Redesigning an antibody Fv against bacterial 8-oxo-dGTP diphosphatase

The target, a bacterial 8-oxo-dGTP diphosphatase: MIEVAAAIIENAQGQILIAKRKVGKSQAGLWEFPGGKIEAGETAQDCLVRELQEEMNMLIQPGERFGVNEHDYGTVQIRLIAYWATFVSGEMRLVDHDEYAWVERDELNNYIFAPADIKFVEMLV

The starting Fv: VH: EVQLVQSGAEVKKPGESLKISCKGSGYDFTYSQIGWVRQMPGKGLEWMGIINIHRGKIRYSPSFQGQVTISADKSITTAYLQWSSLKASDTAMYYCAREIVQVGLAYWGQGTLVTVSS VL: DIVMTQTPLSSPVTLGQPASISCRSSQSLLGPGGRTGLSWLQQRPGQPPRLLIYDASNRFSGVPDRFSGSGAGTDFTLKISRVEAEDVGVYYCMQDVNYPATFGGGTKVEIK

Backbone model:
Amino acid sequence: MIEVAAAIIENAQGQILIAKRKVGKSQAGLWEFPGGKIEAGETAQDCLVRELQEEMNMLIQPGERFGVNEHDYGTVQIRLIAYWATFVSGEMRLVDHDEYAWVERDELNNYIFAPADIKFVEMLV
Amino acid sequence: EVQLVQSGAEVKKPGESLKISCKGSGYDFTYSQIGWVRQMPGKGLEWMGIINIHRGKIRYSPSFQGQVTISADKSITTAYLQWSSLKASDTAMYYCAREIVQVGLAYWGQGTLVTVSS
Amino acid sequence: DIVMTQTPLSSPVTLGQPASISCRSSQSLLGPGGRTGLSWLQQRPGQPPRLLIYDASNRFSGVPDRFSGSGAGTDFTLKISRVEAEDVGVYYCMQDVNYPATFGGGTKVEIK
Repeated sequence: MIEVAAAIIENAQGQILIAKRKVGKSQAGLWEFPGGKIEAGETAQDCLVRELQEEMNMLIQPGERFGVNEHDYGTVQIRLIAYWATFVSGEMRLVDHDEYAWVERDELNNYIFAPADIKFVEMLV
Repeated sequence: EVQLVQSGAEVKKPGESLKISCKGSGYDFTYSQIGWVRQMPGKGLEWMGIINIHRGKIRYSPSFQGQVTISADKSITTAYLQWSSLKASDTAMYYCAREIVQVGLAYWGQGTLVTVSS
Repeated sequence: DIVMTQTPLSSPVTLGQPASISCRSSQSLLGPGGRTGLSWLQQRPGQPPRLLIYDASNRFSGVPDRFSGSGAGTDFTLKISRVEAEDVGVYYCMQDVNYPATFGGGTKVEIK
């Protein structure tokens, strides 16, 4: 079981940040909530702060836990742990994603998400 | 196994109130959306509205806004469709359906026939 | 509201022969994130609707492979490669790109 953190980032307009997985990565071309693998000795929240800085040049403030989803991709099982987060600062620069979007909650269903993320989409729409 | 079981058929008079139910099982009811669909006798399908049970968010078709009330009770895994004052034109089959994100109305209840006549 | 127009209204078909049903939307069903929010439902006589196809071309679980969906933008097709007796019923297209979701008027498939 691999533990992965995800950030549910809401802007002042109530839109949610999502990002498209880079070509050449697993699940390439699918949308996800940004985050990454939790490293040894790291909390999920610390992971999110580190990952968002590394992947998107964003400083975020994690908030309350949003939810957890365990997903079996067949070859790997993941535990995806989601937290609410707010954008603090930074000029968005994508490292491991091809695109990003700020999306109204009503519009999330129009994006094709990685399977592990779909439960969180259901909770948001 | 995913199931949506609706309350039984109703025979009512104009002006009476009615609340019909849709009980879900075999999946996590709290993280789902339940939609309601009307089918008038001999006619097609009409989307009435949907409730996101986790958020409590309800969206109505403009044709049904103010005509019905959609609600849910998480504790008994049940969604509801309610009229305060039935009309003869409300005579129809009413279906509930579970919406799955990126899929649509994937699982359907058996339907509740509502007959409104004097 | 997005208007969904189905043709034909009725499709009598000889057993074992193909059937083809058209659905046209008043605006594109391609979502900003690449999802095409078009599904096909089957309603057998006396039964609730049943999901066949989602996202224009994906068969839902348990649906036989004789059913296939195709199309993009505003024009969509449901095909049954070899009609069986159990395929008698009314077929509806539905969009869920914009609220309110809307259905086509239905196409009755029957054995002649």

Binder residues are marked HC (heavy chain) or LC (light chain), and unmarked residues belong to the target. Numbering is sequential along each chain, not by an antibody scheme. All structures are modeled, and every verdict on binding is a prediction drawn from them, not a measurement.

The site includes a helical stretch at Arg105 to Glu107, a loop from Asn109 to Phe113, and a helix leading to the terminal Val125. LC Gly33, LC Arg35, LC Val97 and HC Gln102 hydrogen-bond to the loop. HC Asn52 and HC Arg55 hold the backbone near the terminus, HC Tyr31 and HC His54 lie against Met123, and HC Arg59 pairs with Asp106. Each candidate is compared with the baseline, the best design so far.

The first candidate is LC G33Y, and the verdict is a much poorer predicted binder. The CDR-L1 glycine makes a backbone-to-backbone hydrogen bond with Asn110. Tyrosine may be too bulky for so close an approach, but the model yields no reliable placement to check.

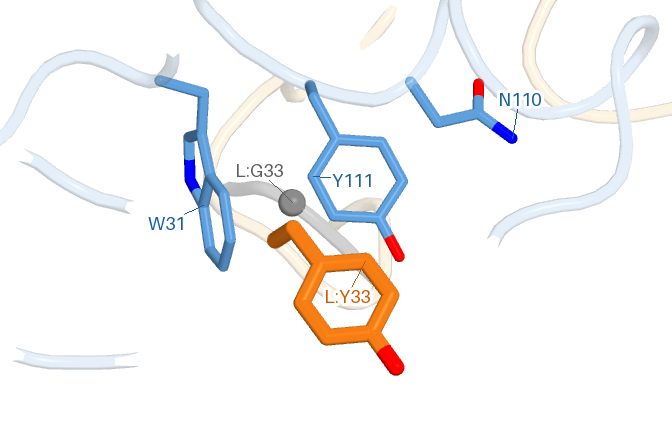
LC G33Y near Trp31, Asn110 and Tyr111, with the old side chain gray, the new one orange and target residues blue. Here and below, any dashes link polar atoms that lie close in one sampled model; a bond that most other predictions lack is treated as absent in the text.

HC N52Q with LC R35N is flagged for a large predicted loss of affinity. In the baseline, HC Asn52 bonds to the backbone of Glu122 and Val125, while LC Arg35 spans Asn109, Asn110 and Ile112. One side chain lengthens and the other shortens, but the resulting pose is uncertain and neither mutation can be singled out.

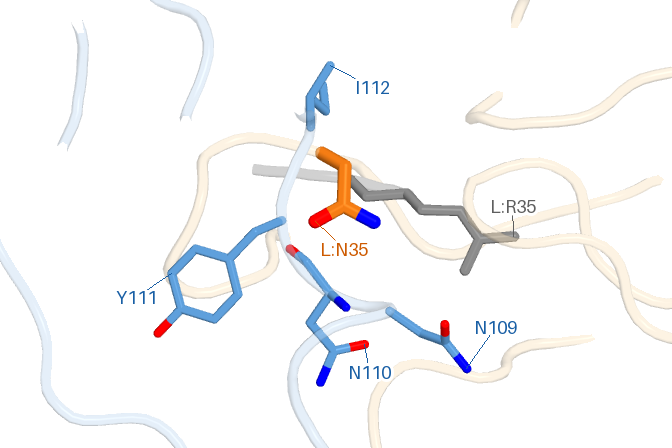
LC R35N beside target residues Asn109 to Ile112.

Consider LC V97F, which is predicted to help binding. This CDR-L3 position keeps its backbone hydrogen bond to Asn110 and now also rests against that residue, plausibly because a broad ring covers more surface than valine. LC Pro32 loses contact with Asn110, while LC Tyr99 meets Asp106. This candidate becomes the baseline.

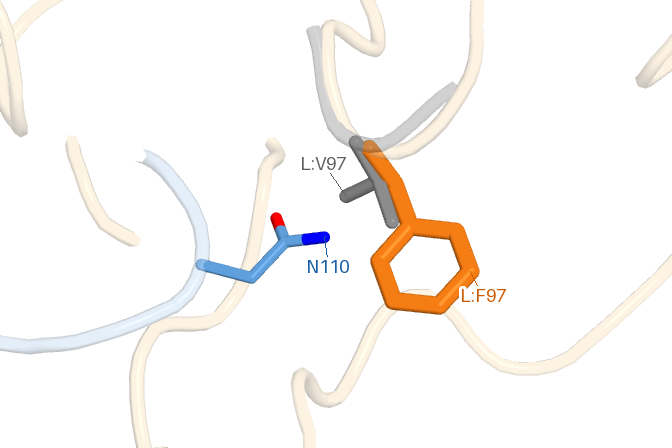
LC V97F beside Asn110.

The computed outcome for HC N52Y with HC V101Y is a large loss. Bulky rings replace the backbone-binding asparagine and a CDR-H3 valine that sits against Val121 and Glu122. Crowding is possible, though no dependable pose emerges to show it.

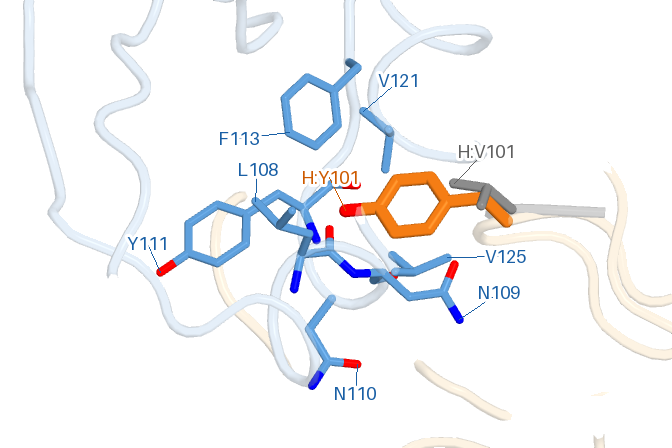
HC V101Y laid onto the earlier design's pose, near Asn109, Phe113, Val121 and Val125.

HC R55K with LC D96P appears to impair modeled binding. Lysine keeps the arginine's bonds to the Leu124 and Val125 backbone, and remains a positive charge near Arg105. Proline gives up the aspartate's faint contact with Asn109 and Asn110. Despite some new contacts, HC Asn52 releases Glu122 and HC His54 leaves Met123, suggesting a less favorable seating of CDR-H2.

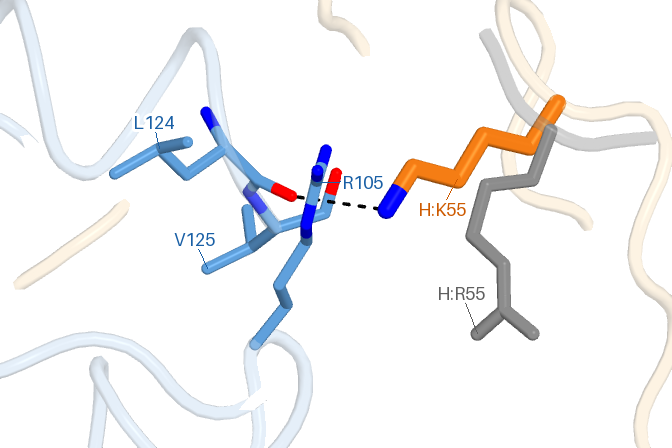
HC R55K near Arg105, Leu124 and Val125, with the old binder laid onto the new pose.

With HC V101Y and LC F97I, the complex is predicted to weaken. Isoleucine preserves the phenylalanine's contacts with Asn110. Tyrosine reaches the backbone of Tyr111 and Phe113 but abandons the valine's hold on Glu122. Again HC Asn52 loses Glu122 and HC His54 loses Met123, so gains on the loop may not repay losses on the helix.

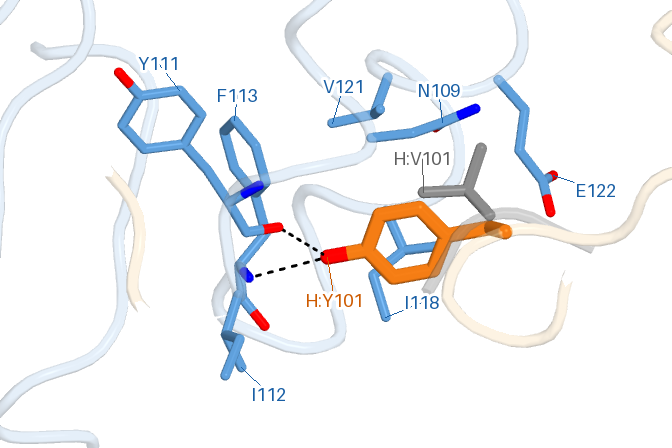
HC V101Y among Asn109, Tyr111, Phe113, Ile118, Val121 and Glu122.

For LC G33D with LC Y99R, the verdict is a far weaker predicted binder. Aspartate finds a salt bridge to Lys20 and a hydrogen bond to Trp31, but the backbone bonds to Asn110 from both LC Gly33 and LC Arg35 disappear. The new arginine also loses the tyrosine's contact with Asp106. The added polar contacts seem a poor exchange.

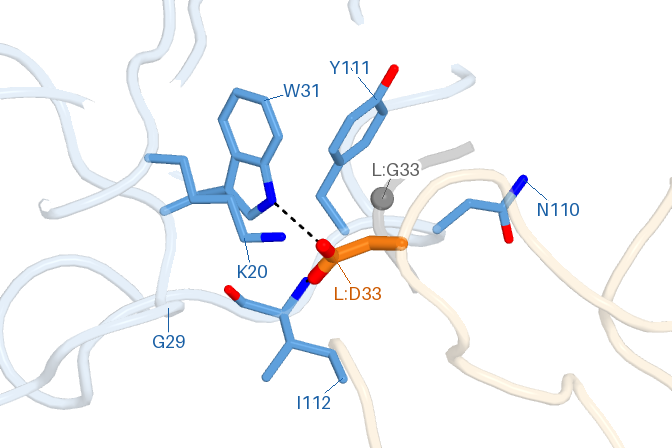
LC G33D near Lys20, Trp31 and Asn110 to Ile112.

LC R35N with LC F97S draws a flag for a steep drop in expected affinity. Asparagine still bonds to the Asn109 backbone, but lacks the arginine's packing there and its backbone pairing with Asn110. Serine only grazes Asn110, which phenylalanine both covered and bonded to. Both mutations probably loosen the grip on the loop.

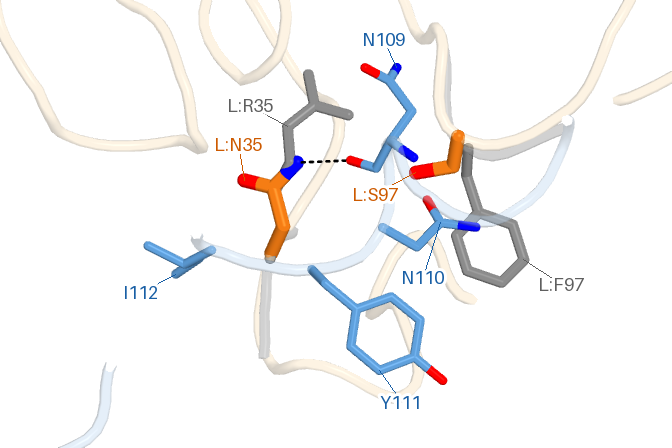
LC R35N and LC F97S beside Asn109 to Ile112.

Now take LC R35L alone, which is predicted to hurt binding badly. Leucine retains the contacts with Asn110 and Ile112, but its side chain cannot donate a hydrogen bond and no longer meets Asn109. HC Gln102 loses its bond to Asn109 too. Arginine's value seems to lie in combining reach with a polar tip.

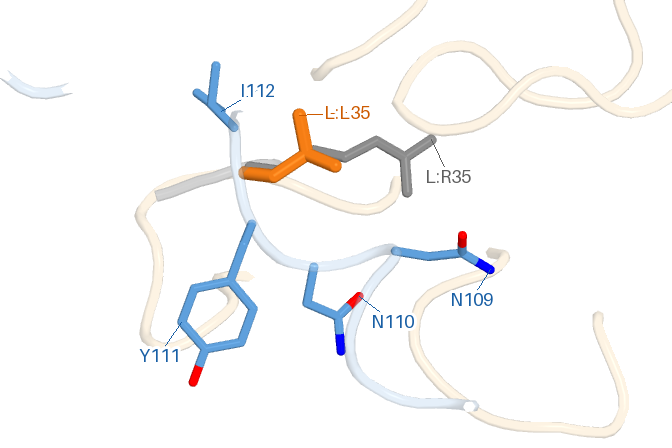
LC R35L beside Asn109 to Ile112.

Against the baseline, the computed result for HC N52I with HC H54K is a heavy loss. Isoleucine touches Val125 but cannot reproduce the asparagine's hydrogen bonds, and lysine scarcely reaches Met123, where the histidine ring lay. HC Arg55 and HC Val101 lose bonds to Leu124 and Glu122 respectively, suggesting a wider loosening along the helix.

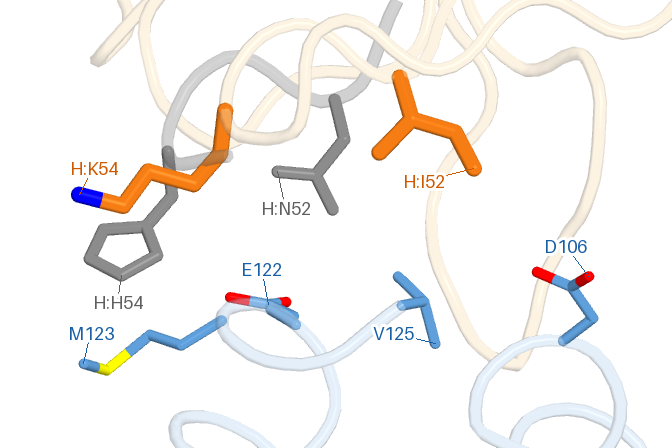
HC N52I and HC H54K near Asp106, Glu122, Met123 and Val125.

HC I100H with HC Q102I appears to impair modeled binding severely. HC Ile100 only brushes Glu122, whereas HC Gln102 lies against Ile112 and Ile118 and bonds to the Phe113 backbone. Losing that amide is a plausible cause, but the candidate cannot be placed with confidence.

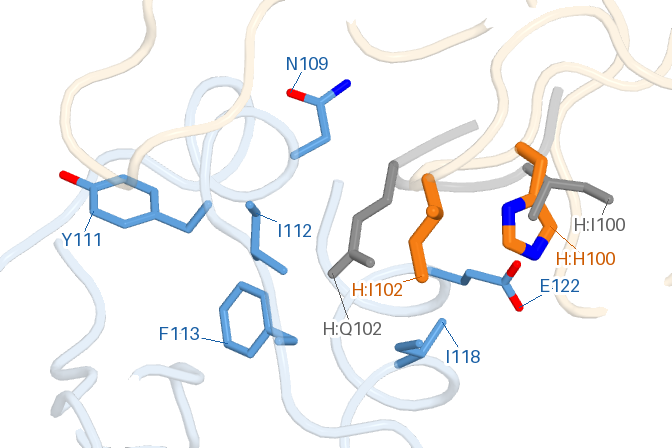
HC Q102I and HC I100H near Asn109, Ile112, Phe113, Ile118 and Glu122.

Owing to LC N98R with LC A101F, the complex is predicted to strengthen. Where asparagine hardly reached Glu107, the longer, positive arginine forms a salt bridge, and the LC Asp96 backbone gains a bond to Asn109. LC position 101 has no consistent target contact before or after. The charge pairing is the likelier explanation, although it is not tested alone. Both mutations join the baseline.

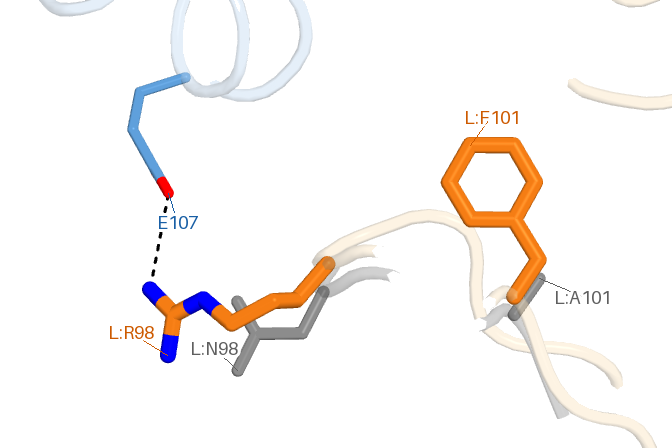
LC N98R and LC A101F, shown with Glu107.

The next candidate is HC Q33N, judged a much poorer binder in the prediction. Both amides merely skim Glu122 and Val125. HC Arg55 stops packing against Arg105 and HC Val101 meets Asn109, but these shifts do not explain so large an effect.

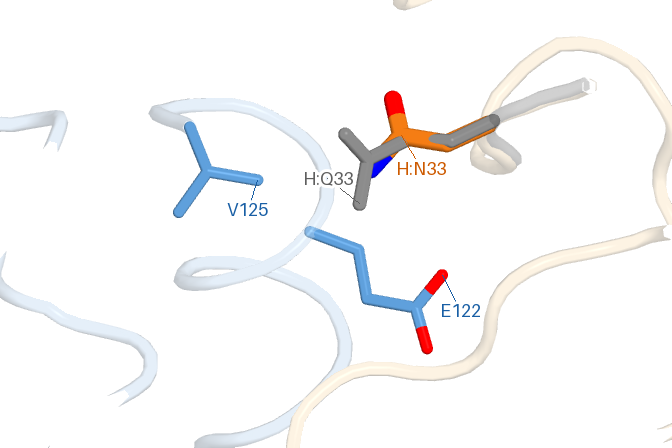
HC Q33N near Glu122 and Val125.

HC N52M with LC G33Y is flagged for a major loss of predicted affinity. Methionine lacks the amide that binds the Glu122 and Val125 backbone, and tyrosine again replaces the glycine beside Asn110. No trustworthy pose results, as with LC G33Y alone, so methionine's share is unknown.

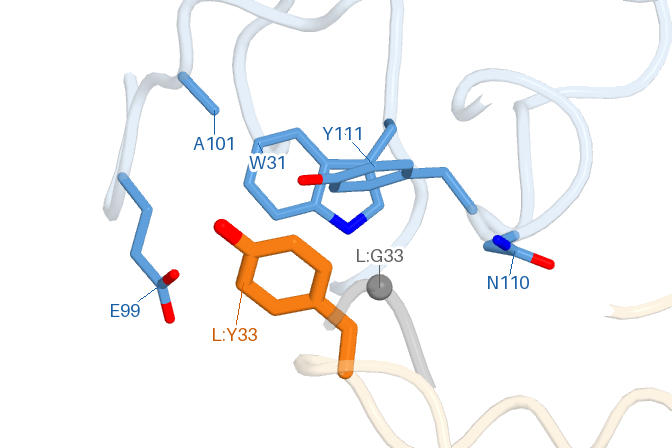
LC G33Y laid onto the earlier design's pose, near Trp31, Asn110 and Tyr111.

Turn to HC H54Y with HC I100M, a pair expected to help binding. Tyrosine keeps the histidine's contact with Met123, and aromatic rings generally pack well against methionine. HC Met100 stays peripheral, brushing Asn109 as well as Glu122. HC Val101 now reaches Val125, and LC Asp96 adds a hydrogen bond to Asn109, so the benefit may be partly indirect. Both mutations are kept, with no way to divide the credit.

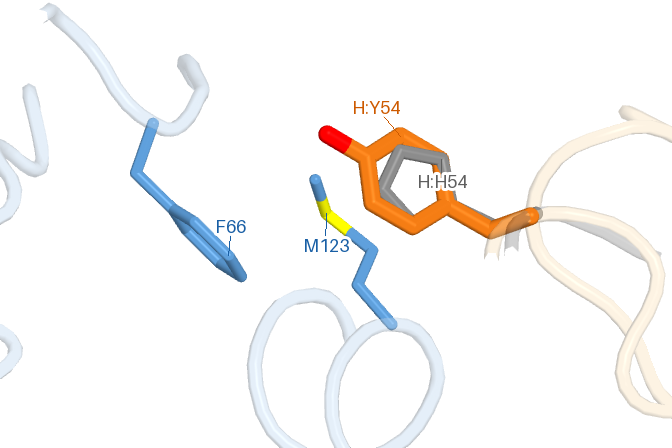
HC H54Y near Phe66 and Met123.

The computed outcome for LC G33V with LC R35N is a large loss. Valine lies against Trp31 and Tyr111 but forfeits the glycine's backbone bond to Asn110. Asparagine stays on Asn110 and Ile112 without the arginine's hold on Asn109, and LC Asp96 also loses a bond there. Added packing apparently cannot replace these hydrogen bonds.

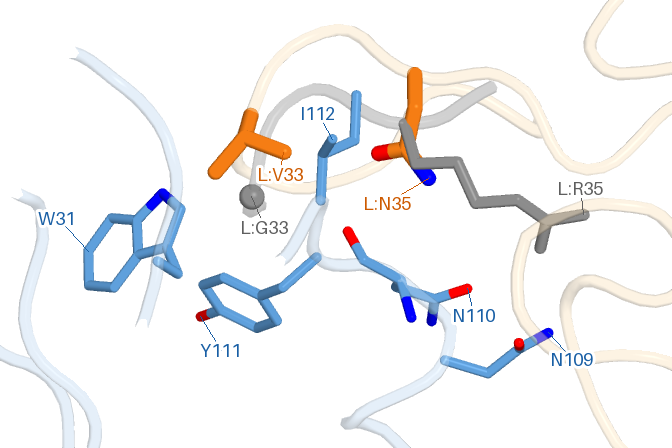
LC R35N and LC G33V near Trp31 and Asn109 to Ile112.

The best design carries HC H54Y, HC I100M, LC V97F, LC N98R and LC A101F. Its interface is modeled with confidence, and it is predicted to bind far better than the starting Fv.

Its sequence: VH: EVQLVQSGAEVKKPGESLKISCKGSGYDFTYSQIGWVRQMPGKGLEWMGIINIYRGKIRYSPSFQGQVTISADKSITTAYLQWSSLKASDTAMYYCAREMVQVGLAYWGQGTLVTVSS VL: DIVMTQTPLSSPVTLGQPASISCRSSQSLLGPGGRTGLSWLQQRPGQPPRLLIYDASNRFSGVPDRFSGSGAGTDFTLKISRVEAEDVGVYYCMQDFRYPFTFGGGTKVEIK

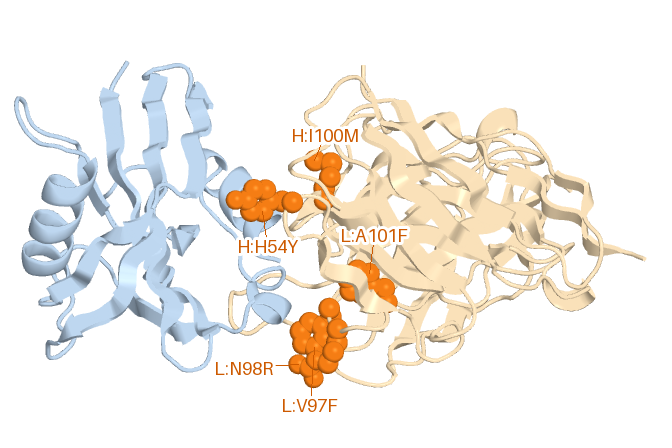
The final complex, with the target pale blue, the binder pale orange and the side chains that differ from the start as orange spheres.

The predictions favor a binder that hydrogen-bonds to this target's exposed backbone. On the loop from Asn109 to Phe113, that means glycine at LC 33, a long, polar arginine at LC 35 and probably glutamine at HC 102. Near the terminus, they favor asparagine at HC 52, arginine at HC 55 and a compact valine at HC 101, though these were changed only in pairs, and glutamine at HC 33 for reasons that remain unclear.

Around that core, the favored designs place an aromatic ring at LC 97 against Asn110, another at HC 54 against Met123, and positive charges at LC 98 and HC 59 facing Glu107 and Asp106. The predictions argue against adding a side chain at LC 33, shortening LC 35 or HC 33, or trading the established backbone hydrogen bonds for new contacts elsewhere.